# Redesigning a minibinder against Altered inheritance of mitochondria protein 19

The target is the fungal Altered inheritance of mitochondria protein 19.

Target sequence: MTTENTTQAVLDKLACSPYPSWVVSAMCAFAMPLSLRRLPGVPSFIQTPSFAAIFGGAGYVTSCGDYENGAGIATAWSITYLVLNVNKALRSKRPIPILMLTTVAGNGFIYGQKYFREYFA

Starting binder: MEQEELIRLAFELNEEIWKRMFEKMEKDLKELEEKLKMAKDGKEKEEAEHNVIKLKPKFPLLKRFYPFSKYLFPLIVLN

Backbone model:
Amino acid sequence: MTTENTTQAVLDKLACSPYPSWVVSAMCAFAMPLSLRRLPGVPSFIQTPSFAAIFGGAGYVTSCGDYENGAGIATAWSITYLVLNVNKALRSKRPIPILMLTTVAGNGFIYGQKYFREYFA
Amino acid sequence: MEQEELIRLAFELNEEIWKRMFEKMEKDLKELEEKLKMAKDGKEKEEAEHNVIKLKPKFPLLKRFYPFSKYLFPLIVLN
């Protein structure tokens, strides 16, 4: 029986779930045609399938029950996405690249809070 | 230049996370194998073998995924 209904419990449940990583993966995959058309703020055509594969793989690792390693992969690559694309997405002032940036940042926060708490433990 | 510094930081963080993941997994596997080696009780031995069976498939998955991830990082950065 579930006895917790706290914000921390929700974040931990999401971090143990592959779905945030798979949402980001699907988002990157759907961005591939946009990237091919060279729309402003969208990651390059090489980056979009690469991130789709990485976040799909991170979700797969998490789905196999390896929550720590899946969270670590998702955190590292969320940070990499943000580093590479934050200026491009914000300068575009377009809703799609900003939404993509926000989704990846949320993904990194969810998995990062879990991973870094265990890292320092 | 500032972008280059951030990219280097991201690479170092990525490598550190992978290093920690492999170190932890090797440590856990060694501990389970030592427990199995020292187990003389059939019940303890079965429990240790079960834990090894649960942990062992995760290790090859990470070993295959890491080289894929490592080669993709420079490809992403260059583009």
């Amino acid at each position: 029986m579930t006895t917790e209904n706290t914000t921390q419990a929700v974040l931990d449940k999401l971090a143990c779930s592959p779905y945030p990583s798979w949402v980001v993966s699907a988002m990157c995959a759907f961005a591939m045609p946009l990237s091919l058309r060279r729309l402003p703020g969208v990651p390059s055509f090489i980056q979009t399938p690469s991130f789709a594969a990485i976040f799909g793989g991170a979700g797969y690792v998490t789905s196999c029950g390896d929550y720590e390693n899946g969270a670590g992969i998702a955190t590292a690559w969320s940070i990499t996405y943000l580093v590479l694309n934050v200026n491009k997405a914000l300068r575009s002032k377009r809703p799609i690249p900003i939404l993509m940036l926000t989704t990846v940042a949320g993904n990194g926060f969810i998995y990062g809070q879990k991973y870094f708490r265990e890292y320092f433990a | 230049m500032e972008q280059e510094e951030l990219i280097r930081l991201a690479f170092e963080l990525n490598e550190e996370i992978w290093k920690r993941m492999f170190e932890k997994m090797e440590k856990d596997l060694k501990e389970l194998e030592e427990k199995l080696k020292m187990a003389k009780d059939g019940k303890e031995k079965e429990e240790a073998e079960h834990n090894v069976i649960k942990l062992k498939p995760k290790f090859p998955l990470l070993k295959r995924f890491y080289p894929f991830s490592k080669y993709l990082f420079p490809l992403i950065v260059l583009n």

Every structure and binding outcome here is computed, and none has been measured.

## Round 1: N14H and N79Q

What happens when binder Asn14, in the first helix, becomes histidine and the terminal Asn79 becomes glutamine? The starting design cannot be placed reliably on the target, so neither has known contacts. The pair is predicted to be harmless but brings no gain. Placement remains uncertain, and the starting design stays.

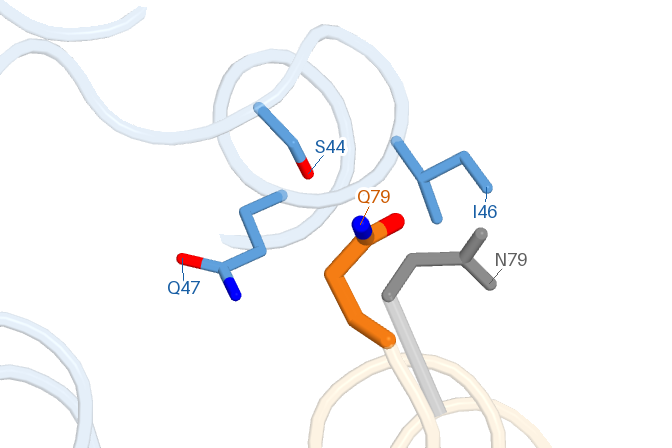
N79Q near target Ser44, Ile46 and Gln47, with the old side chain gray, the new one orange and target residues blue. Here and below, any dashes link polar atoms that lie close in one sampled model; a bond that most other predictions lack is treated as absent in the text.

## Round 2: M21G and I76V

How does the binder fare with smaller residues replacing Met21 and Ile76, one in each helix and neither with established contacts? Together they are predicted to be highly advantageous, giving the best design so far.

Binder Val76 lies against target Gln47, Trp77 and Leu84, and its backbone hydrogen-bonds to Gln47. Binder Gly21 just grazes target Asn69. Less bulk may let the helices settle, though either substitution could be responsible.

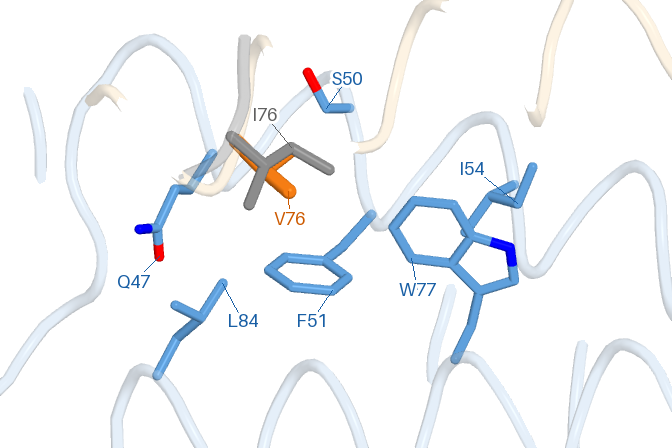
I76V among target Gln47, Ser50, Phe51, Ile54, Trp77 and Leu84.

## Round 3: F68Y

Binder Phe68 rests on target Ala53 and Ile54, so what does adding a hydroxyl do? Tyrosine is predicted to be severely damaging and is dropped. It only brushes Ile54, suggesting that this nonpolar patch accommodates a polar tip poorly.

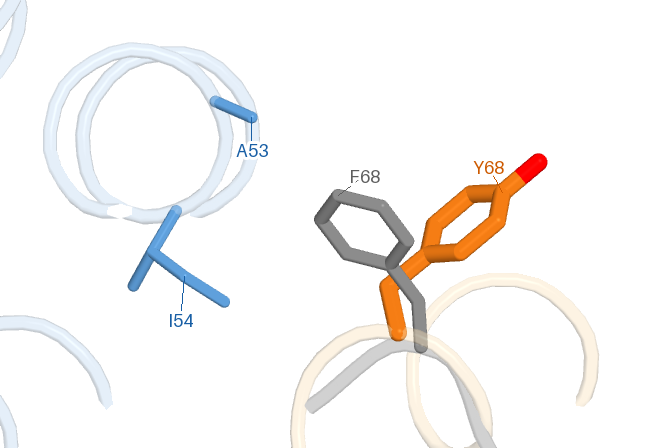
F68Y beside target Ala53 and Ile54.

## Round 4: K58Q

What if glutamine replaces binder Lys58, which leans from the second helix onto target loop residue Gly65? The substitution is predicted to be helpful and is kept. Gln58 hydrogen-bonds to the backbone of target Cys64 and contacts neighboring Asp66, so the shorter amide probably fits this loop better.

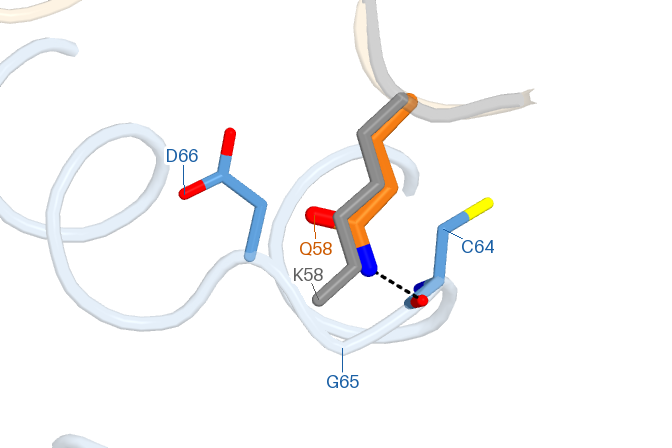
K58Q with target Cys64, Gly65 and Asp66.

## Round 5: M25K

Binder Met25, in the first helix, skims target Asp66 and Asn69. Does a positive charge belong here? Lysine is predicted to be advantageous and joins the best design so far. Its salt bridge with Asp66 is the likely reason, and binder Glu16 also gains a hydrogen bond to target Tyr119.

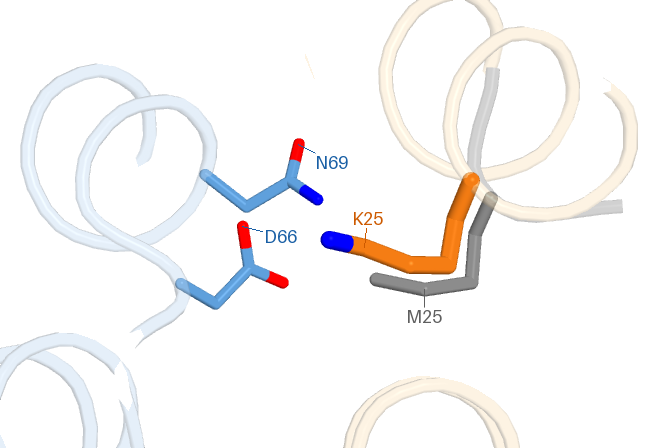
M25K with target Asp66 and Asn69.

## Round 6: W18M and R20K

Binder Trp18 touches target Ile73, while binder Arg20 forms a salt bridge with target Glu68, hydrogen-bonds to the Glu118 backbone and lies against Tyr119. How do methionine and lysine compare? They are predicted to be very harmful, and both are discarded.

The Ile73 and Tyr119 packing survives, but Lys20 makes neither polar link. Arginine's branched tip may be needed to reach both partners, although losing tryptophan could also matter.

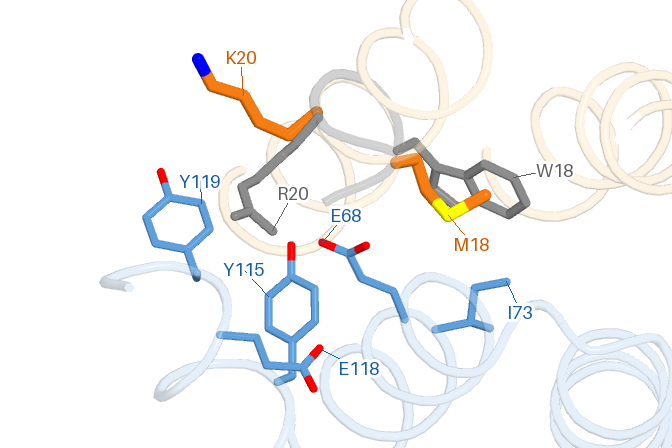
W18M and R20K with target Glu68, Ile73, Glu118 and Tyr119.

## Round 7: L13F and I17V

What comes of enlarging binder Leu13, which contacts target Phe116, while trimming binder Ile17, which meets target Gly72, Ala76 and Tyr115? The exchange is predicted to be tolerated, without benefit, and is not adopted. Phe13 adds target Thr75, Ala76, Ile79 and Tyr115 to its contacts, while Val17 lets go of Ala76. Gains and losses may cancel.

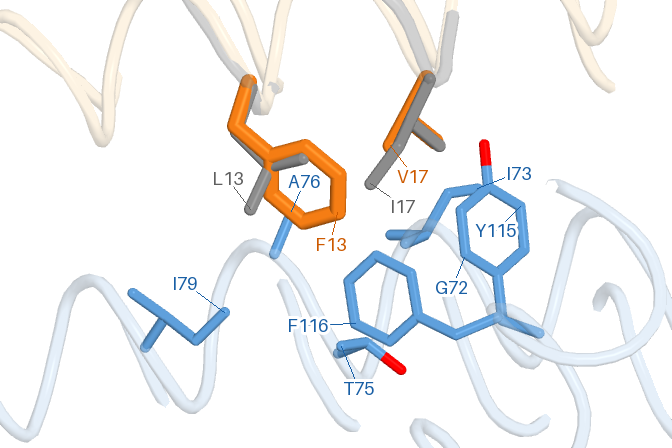
L13F and I17V near target Gly72, Ala76, Tyr115 and Phe116.

## Round 8: L6A and N14S

In the first helix, binder Leu6 touches target Val83 and binder Asn14 touches target Ala76. What if both shrink? This is predicted to be strongly damaging, so neither is kept.

Ala6 still reaches Val83, but Ser14 only skims target Ala76 and Trp77, and binder Arg20 loses its salt bridge. The helix may sit less snugly with these smaller side chains.

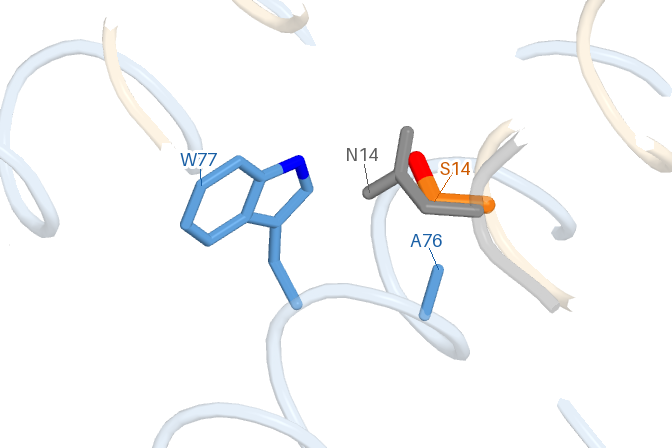
N14S beside target Ala76 and Trp77.

## Round 9: I7L and S69V

Binder Ile7 sits against target Leu84, and binder Ser69 hydrogen-bonds to target Trp77. Do leucine and valine suit these spots? The pair is predicted to be harmful and is set aside. Leu7 adds target Val83, and Val69 meets target Ile54 and Trp77, but the extra packing may not repay the loss of serine's hydrogen bond.

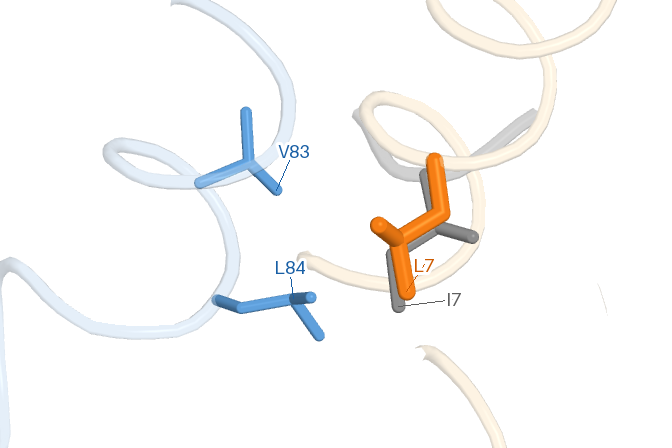
I7L with target Val83 and Leu84.

## Round 10: V77R

Near the end of the second helix, binder Val77 contacts target Leu84. How does arginine do there? It is predicted to be very damaging, and valine stays. Arg77 finds no stable partner, and several first-helix contacts disappear too. A long, charged side chain seems a poor match for this hydrophobic spot.

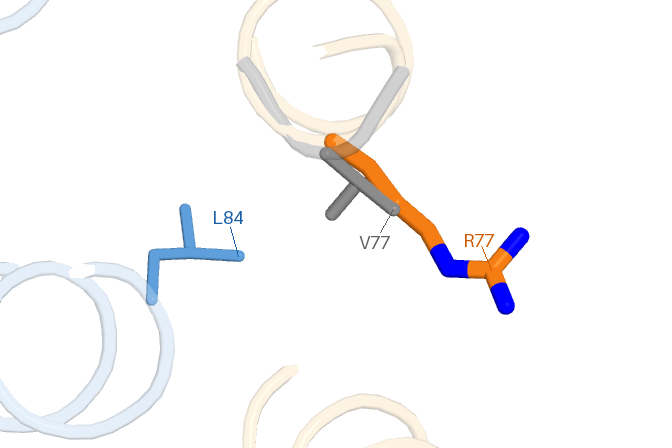
V77R near target Leu84.

## Round 11: N14H and L72V

Binder Asn14 rests on target Ala76, and binder Leu72 on target Ser50, Ile54 and Trp77. What do histidine and valine change? The combination is predicted to be advantageous and becomes the best design so far.

His14 presses against target Ala76 and Trp77 and hydrogen-bonds to Thr80 and the Ala76 backbone. Val72 retains target Ile54 and Trp77. The new bonds plausibly help, but the two effects cannot be separated. N14H brought no gain alongside N79Q earlier, perhaps because that binder had no settled position.

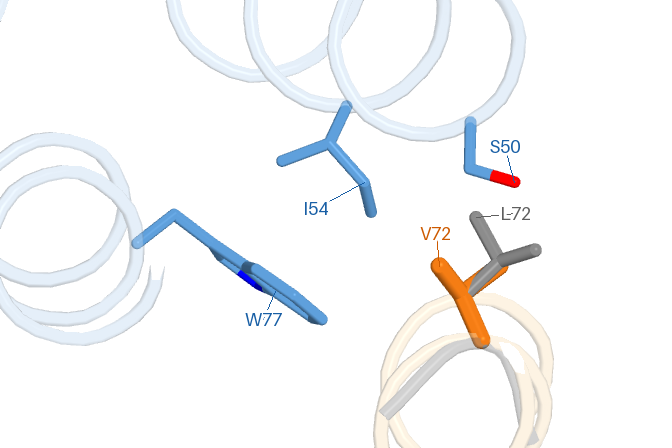
L72V with target Ser50, Ile54 and Trp77.

## Round 12: K54P and F73E

In the second helix, binder Lys54 grazes target Cys64, and binder Phe73 covers target Trp77 and Thr80. What about proline and glutamate? Together they are predicted to be damaging and are left out.

Pro54 still grazes Cys64, while Glu73 keeps only Trp77. Proline may strain the helix, and a carboxylate may be a poor stand-in for an aromatic ring.

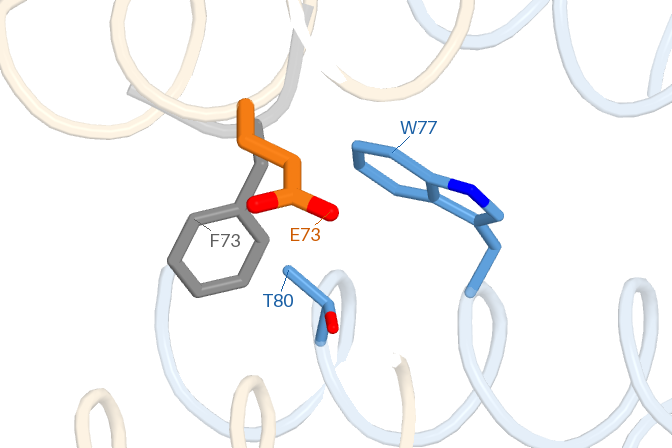
F73E beside target Trp77 and Thr80.

## Round 13: F68L and S69V

What if leucine replaces binder Phe68, which lies on target Ala53 and Ile54, and valine replaces binder Ser69, the hydrogen-bond partner of target Trp77? The result is predicted to be severely harmful, leaving the best design so far unchanged.

Both new residues merely brush Trp77, and binder Phe65 loses target Ala58 and Val61. This stretch of helix appears to loosen, through either substitution or both.

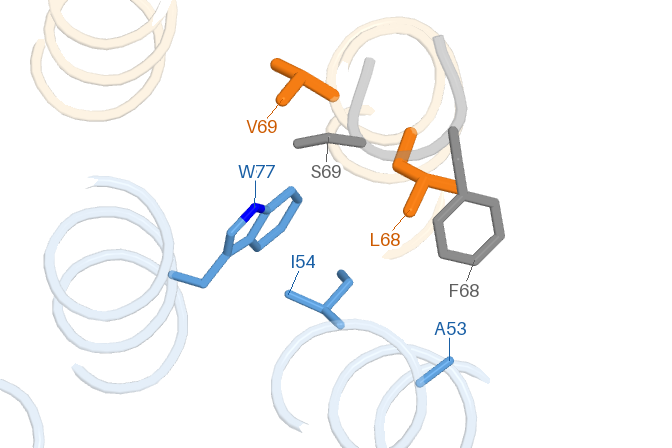
F68L and S69V with target Ala53, Ile54 and Trp77.

## Round 14: L61V

Binder Leu61 contacts target Tyr60 and Val61. Does its length matter? Valine is predicted to be harmless but no better, so leucine remains. The shorter side chain holds only Tyr60, suggesting that the other contact contributes little.

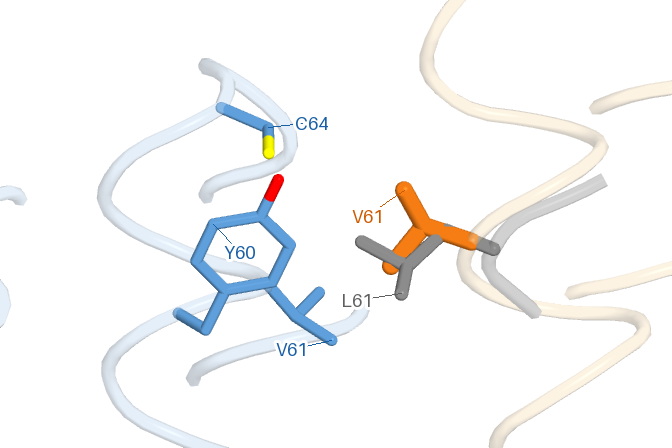
L61V near target Tyr60, Val61 and Cys64.

## Round 15: L6M and L55V

Binder Leu6 touches target Val83, whereas binder Leu55 has no consistent target contact. What follows when they become methionine and valine? The pair is predicted to be helpful and is carried forward. Met6 still touches Val83 and Val55 still lacks a partner, so the contacts do not explain the gain.

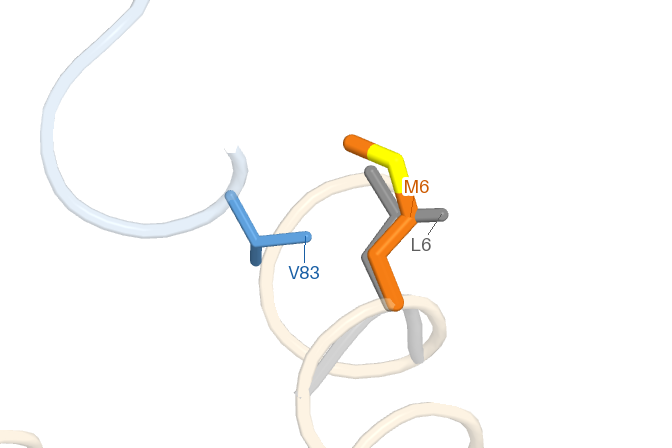
L6M beside target Val83.

## Round 16: S69L

How does leucine alone fare in place of binder Ser69, which hydrogen-bonds to target Trp77? It is predicted to be harmful, and serine is retained.

Leu69 contacts target Ile54, Ile73 and Trp77, but the hydrogen bond vanishes, and binder Trp18, Phe65 and Phe68 lose some packing. Together with the valine rounds, this suggests that hydrophobic contact cannot replace the small hydroxyl.

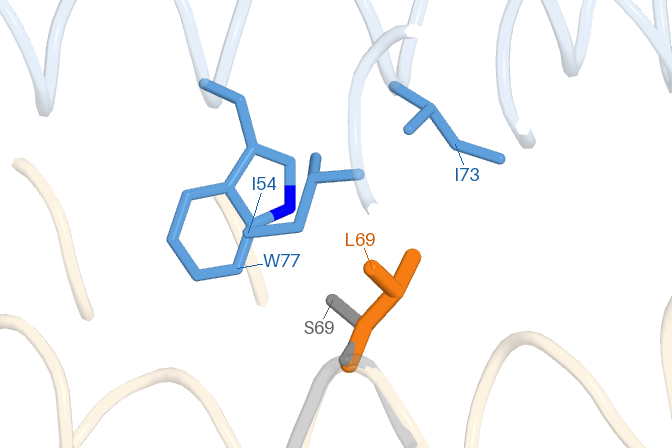
S69L with target Ile54, Ile73 and Trp77.

## The final design

The best design overall comes from round 15 and carries L6M, N14H, M21G, M25K, L55V, K58Q, L72V and I76V. This set is predicted to be highly advantageous over the start, with a confidently modelled interface.

Final binder: MEQEEMIRLAFELHEEIWKRGFEKKEKDLKELEEKLKMAKDGKEKEEAEHNVIKVKPQFPLLKRFYPFSKYVFPLVVLN

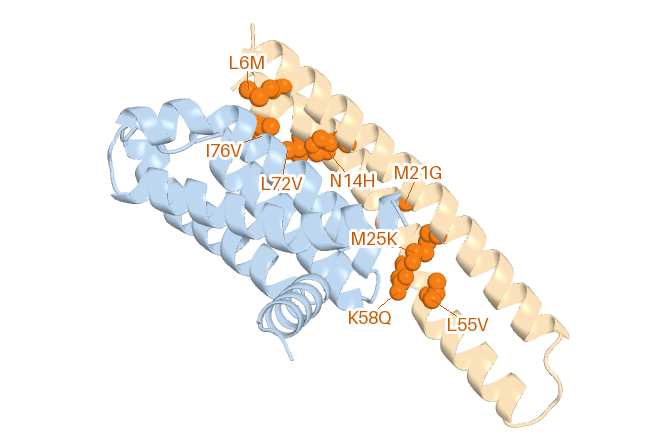
The final complex, with the target pale blue, the binder pale orange and side chains that differ from the start as orange spheres.

## What this target wants

The predictions favor two helices covering a largely hydrophobic surface around target Ile54, Ile73, Trp77 and Leu84. The binder's second helix supplies aromatic rings at Phe65, Phe68 and Phe73, with compact valines at 72, 76 and 77. Its first helix adds nonpolar side chains at 6, 7, 13, 17 and 18.

They also favor well-placed polar groups. Binder Ser69 hydrogen-bonds to target Trp77, binder His14 to target Ala76 and Thr80, and binder Gln58 to the target's Cys64 backbone. Positive charges at binder Arg20, Lys24 and Lys25 complement target Glu68 and Asp66.

In the binder, the predictions argue against tyrosine at 68, hydrophobic replacements at 69 and arginine at 77. With less certainty, since these came in pairs, they also disfavor shrinking 6 and 14, replacing Trp18 and Arg20, and combining proline at 54 with glutamate at 73.